The starting design is a 94-residue minibinder against the general stress protein CsbD from Ohtaekwangia koreensis.

Target: MLNNQESESKSLPKTWVDQKANLRKKFTVLRDPDLNYEESEKTEMISKLQAKLGLSDERLLSIMEGR

Starting design: SKKIEKLIKQIKKTLKKLLKAIGDSDAVEKLARDFNILLVNLKEAGAAAGGMKKYRKLKKKLKKEFKKILKEAEKDGSMDKQDAEDYAKVAENN

The binder docks through helices 2 and 4. On helix 2, Ile37 and Val40 cover the target's Val29 loop, while Asn41 and Glu44 engage target Arg31. Helix 4 runs past the target's Lys26, Phe27, Arg59 and the stretch from Ala51 to Leu55.

All structures and outcomes here are computed rather than measured. Each step mutates the template, meaning the best design so far.

## Step 1: E44R

What is the predicted effect of E44R on binding?

Result: Negative. Glu44 on binder helix 2 forms a salt bridge with target Arg31. Arginine puts a positive charge beside that residue instead, probably turning attraction into repulsion.

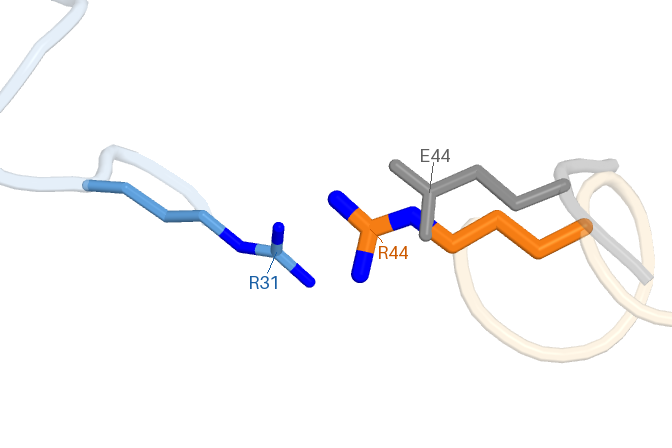
E44R near target Arg31, with the old side chain gray, the new one orange and target residues blue. Dashes in these pictures mark polar contacts in a single prediction; the text follows the consensus of the predictions, so the two can differ.

## Step 2: D86M and Y87F

Is the D86M and Y87F variant predicted to at least match the template?

Result: No, it falls far short, with no reliable docking. On binder helix 4, Asp86 bridges target Lys26 and Arg59, and Tyr87 hydrogen-bonds to the Lys26 backbone. The mutations remove both the charge and the hydroxyl, so this step cannot separate their effects.

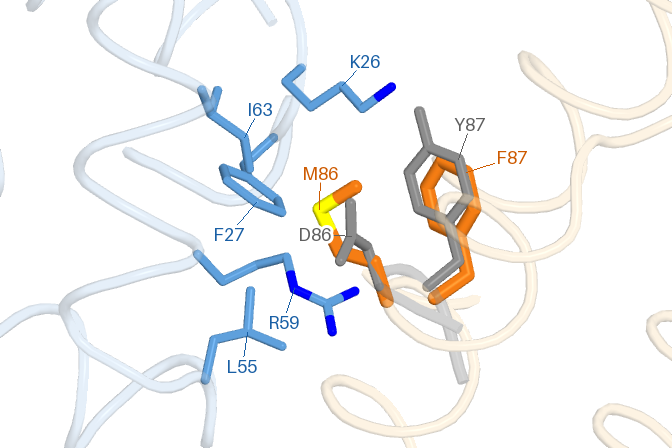
D86M and Y87F with target Lys26, Phe27, Leu55, Arg59 and Ile63.

## Step 3: E44Y

Would E44Y be expected to mature affinity?

Result: No, predicted affinity erodes sharply, and the binder's placement becomes uncertain. Tyrosine cannot keep the salt bridge to target Arg31. Charge alone does not explain why it fares worse than arginine, though its bulky ring may contribute.

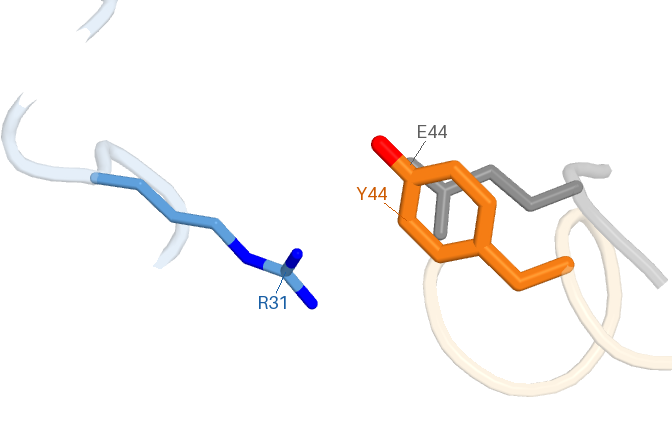
E44Y beside target Arg31.

## Step 4: Y87F

What does Y87F alone do to predicted binding?

Result: The effect is strongly negative. Without the hydroxyl, the ring loses its hydrogen bond to the target's Lys26 backbone and only grazes that residue. Binder Arg33 picks up a bond to the same backbone, apparently without compensating.

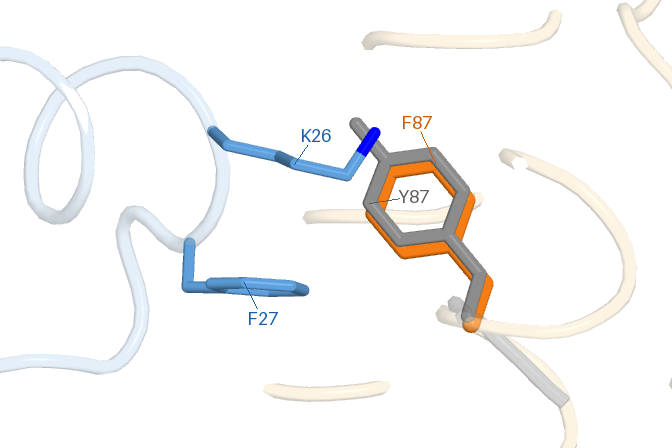
Y87F with target Lys26 and Phe27.

## Step 5: E44K and D86K

Does combining E44K and D86K give a design expected to be as good as the template?

Result: No, it misses by a wide margin, and no dependable complex emerges. Both acids become positive where they face the target's Arg31, Lys26 and Arg59. Repulsion is a likely cause, though neither mutation is isolated.

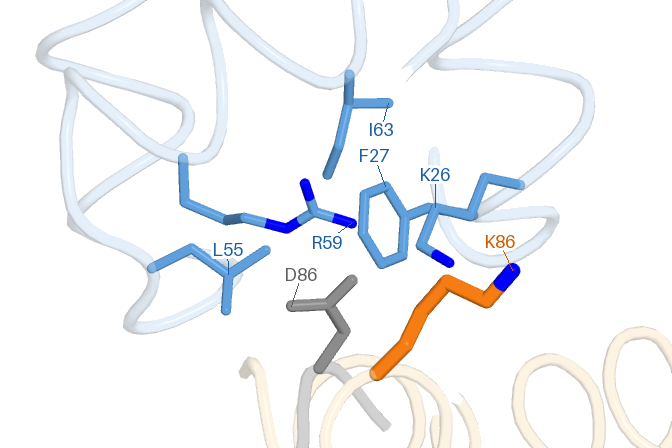
D86K, with the variant laid onto the template's pose, near target Lys26, Phe27, Leu55, Arg59 and Ile63.

## Step 6: V90W

Is V90W an affinity-maturing mutation in the prediction?

Result: No, it is heavily damaging, leaving the binding mode unresolved. Val90 on binder helix 4 nestles against target Phe27 and Leu53. Tryptophan is also hydrophobic, but probably too large for that space.

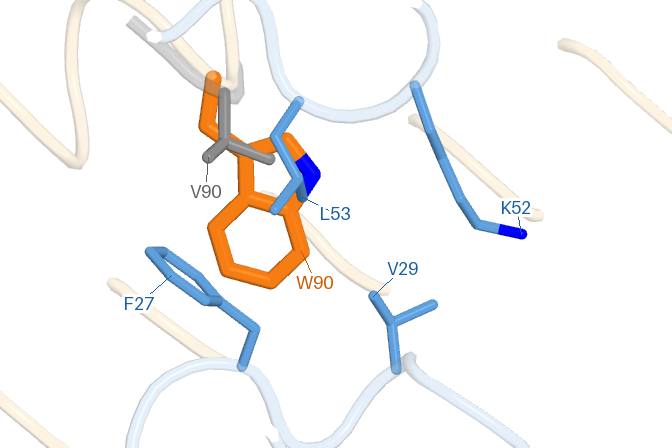
V90W among target Phe27, Val29, Lys52 and Leu53.

## Step 7: Q82E

What is the computed effect of Q82E on binding?

Result: Positive. Gln82 on binder helix 4 already lies against target Arg59. Glutamate, nearly identical in shape, keeps that contact and adds a salt bridge, which plausibly explains the gain. Q82E joins the template.

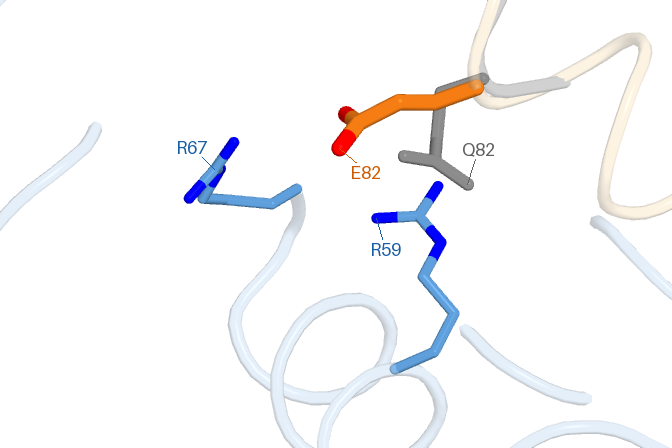
Q82E with target Arg59 and Arg67.

## Step 8: N93E

Is N93E predicted to bind at least as well as the template?

Result: No, it falls well below, without a trustworthy placement. Asn93, at the end of binder helix 4, hydrogen-bonds to the backbone of target Ala51 and Lys52 and touches Leu53 and Gly54. Glutamate cannot donate such bonds, and its charge may be unwelcome near backbone carbonyls.

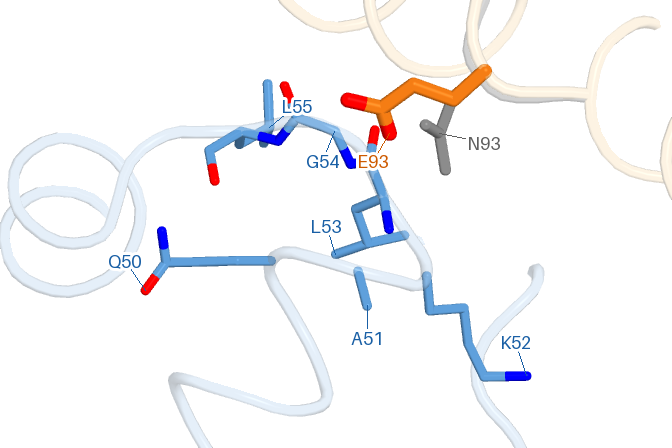
N93E, with the variant laid onto the template's pose, beside target Gln50 through Leu55.

## Step 9: I37V and N93M

Would I37V with N93M be expected to mature affinity?

Result: Yes, predicted affinity improves. The smaller Val37 still covers target Thr28 and Val29. Met93 gives up asparagine's hydrogen bonds but stays against target Leu53 and Gly54, so those bonds appear dispensable.

Elsewhere, binder Asp83 gains a salt bridge to target Arg59, and binder Val90 reaches target Val29 and forms a backbone hydrogen bond with Leu53. Binder Arg33 loses touch with target Thr28. Neither mutation can be credited alone, and both enter the template.

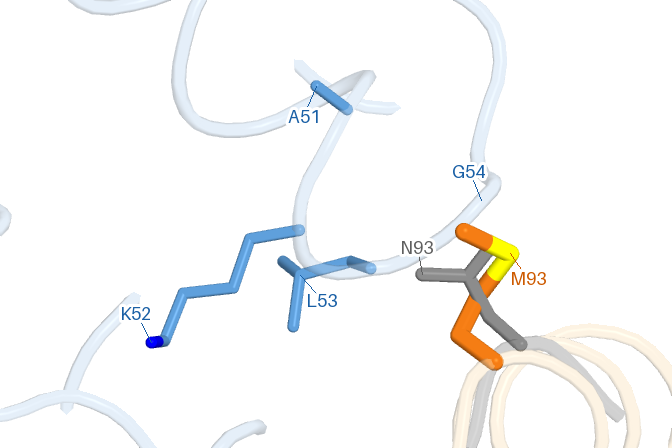
N93M with target Ala51, Lys52, Leu53 and Gly54.

## Step 10: M93F

How does M93F affect modelled binding?

Result: Very negatively. Phenylalanine touches more of the target than methionine does, adding Ala51 and Lys52. However, the binder's Glu82 loses a salt bridge to target Arg67, Asp83 loses its bridge to Arg59, and Asp86 leaves Phe27. The rigid ring may shift helix 4, trading distant contacts for local ones.

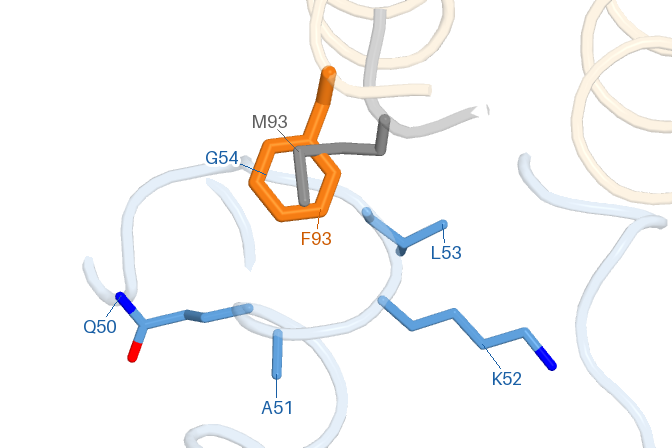
M93F beside target Gln50 through Gly54.

## Step 11: R33K and E82Q

Does the R33K and E82Q variant hold the template's level in the prediction?

Result: No, it drops far below, and its docking is uncertain. Arg33 on binder helix 2 rests against target Lys26, and lysine keeps its positive charge. Glutamine removes the charge of Glu82, which in this template pairs with target Arg67. That loss is a plausible cause, but R33K may also contribute.

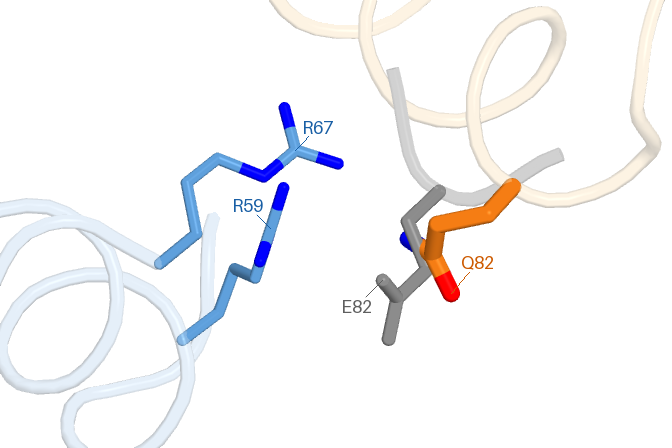
E82Q, with the variant laid onto the template's pose, near target Arg59 and Arg67.

## Step 12: E82P

Is E82P predicted to mature affinity?

Result: No, it brings a steep decline, with no convincing complex. Proline cannot pair with target Arg59 or Arg67, and its missing backbone hydrogen may also disturb binder helix 4.

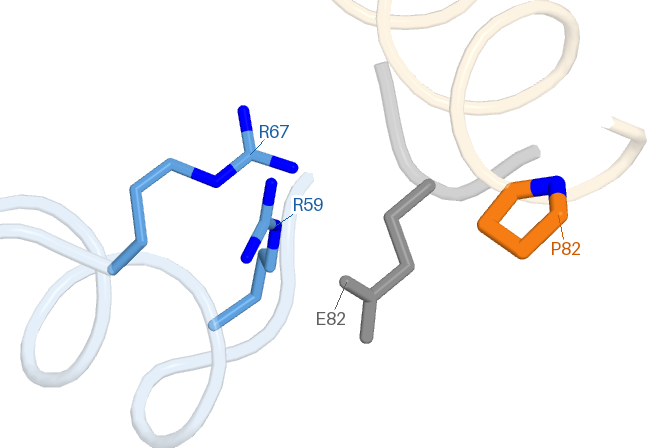
E82P, with the variant laid onto the template's pose, near target Arg59 and Arg67.

## Step 13: K89Q

What effect is K89Q expected to have on binding?

Result: A large negative one, with the binder no longer reliably placed. Lys89 on helix 4 lies along target Gly54 and Leu55 without forming a salt bridge. The shorter, neutral glutamine may cover them less well, though the contacts do not explain so large a loss.

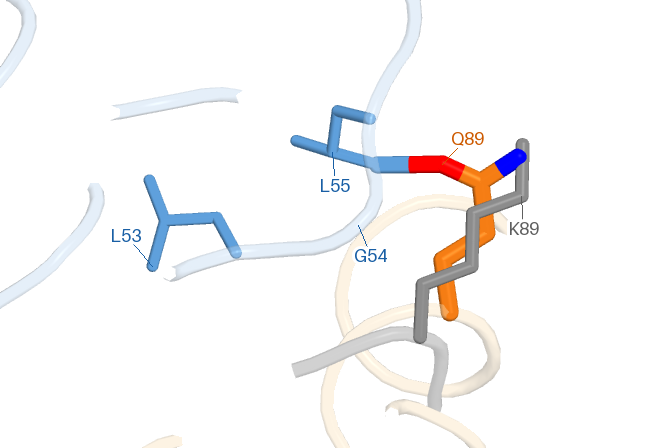
K89Q with target Leu53, Gly54 and Leu55.

## Step 14: D86E

Does D86E match or beat the template in predicted binding?

Result: No, it falls far short, yielding no credible arrangement. Binder Asp86 touches target Phe27 and Leu55 while bridging Lys26 and Arg59. Glutamate keeps the charge but is one carbon longer, which suggests that the acid needs precise positioning.

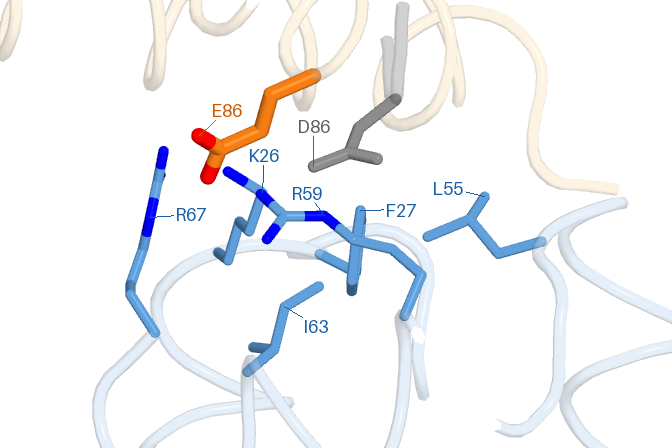
D86E, with the variant laid onto the template's pose, among target Lys26, Phe27, Leu55, Arg59, Ile63 and Arg67.

## Step 15: K89R

Would K89R count as affinity-maturing in the model?

Result: No, predicted affinity erodes, though less than with glutamine. Arginine keeps the positive charge and still contacts target Gly54 and Leu55, so the contacts leave the decline unexplained. Lysine's slimmer tip may fit better.

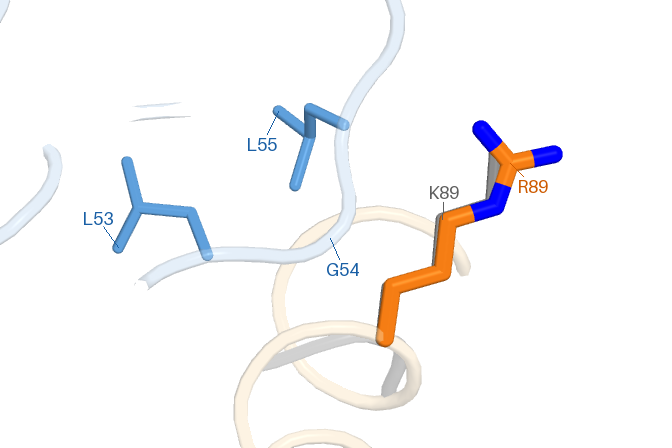
K89R with target Leu53, Gly54 and Leu55.

## Step 16: R33Q

What is the predicted effect of R33Q on binding?

Result: Positive. Where arginine only rests against target Lys26, glutamine hydrogen-bonds to the backbone of Lys25 and Lys26 and touches Thr28. Binder Tyr87 regains its bond to the Lys26 backbone, while binder Val90 loses contact with target Val29. A neutral amide probably suits this lysine-rich spot better than another positive charge. R33Q is carried forward.

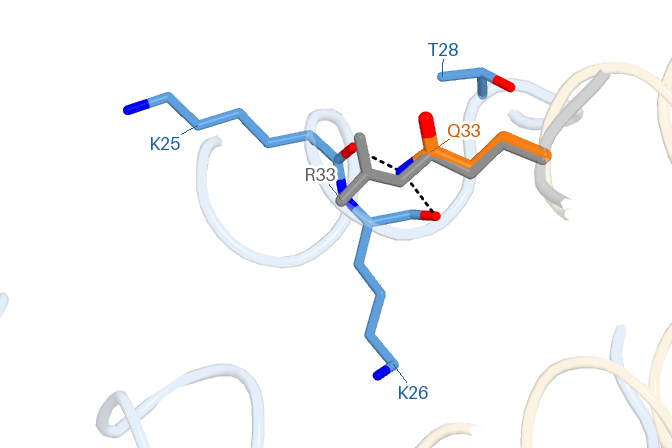
R33Q with target Lys25, Lys26 and Thr28.

## The final design

The best design carries R33Q, I37V, Q82E and N93M. It is predicted to bind far better than the start, with a confidently modelled interface.

Final design: SKKIEKLIKQIKKTLKKLLKAIGDSDAVEKLAQDFNVLLVNLKEAGAAAGGMKKYRKLKKKLKKEFKKILKEAEKDGSMDKEDAEDYAKVAEMN

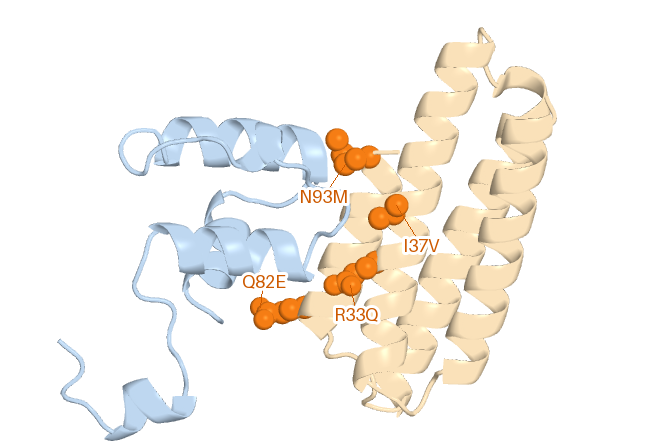
The final complex, with the target pale blue, the binder pale orange and side chains that differ from the start as orange spheres.

## What this target wants

The predictions favor acids on binder helix 4 facing the target's Lys26 and Arg59: Glu82, Asp83 and Asp86, with aspartate preferred to glutamate at 86. They also favor hydrogen-bond donors aimed at the target's backbone, with Gln33 reaching Lys25 and Lys26, and the Tyr87 hydroxyl reaching Lys26.

Modestly sized hydrophobic side chains supply the rest. Binder Val37 and Val40 cover the target's Val29 loop, Val90 meets Phe27 and Leu53, and flexible Met93 lies along Lys52 to Gly54. Binder Lys89, beside target Leu55, outperforms both substitutes tried. Glu44 also beats its replacements, although it is not among the final contacts.

The predictions disfavor positive charge facing the target's basic residues, large rings at binder positions 44, 90 and 93, glutamate at 93 and proline at 82. Even conservative swaps such as Y87F and D86E are predicted to be costly.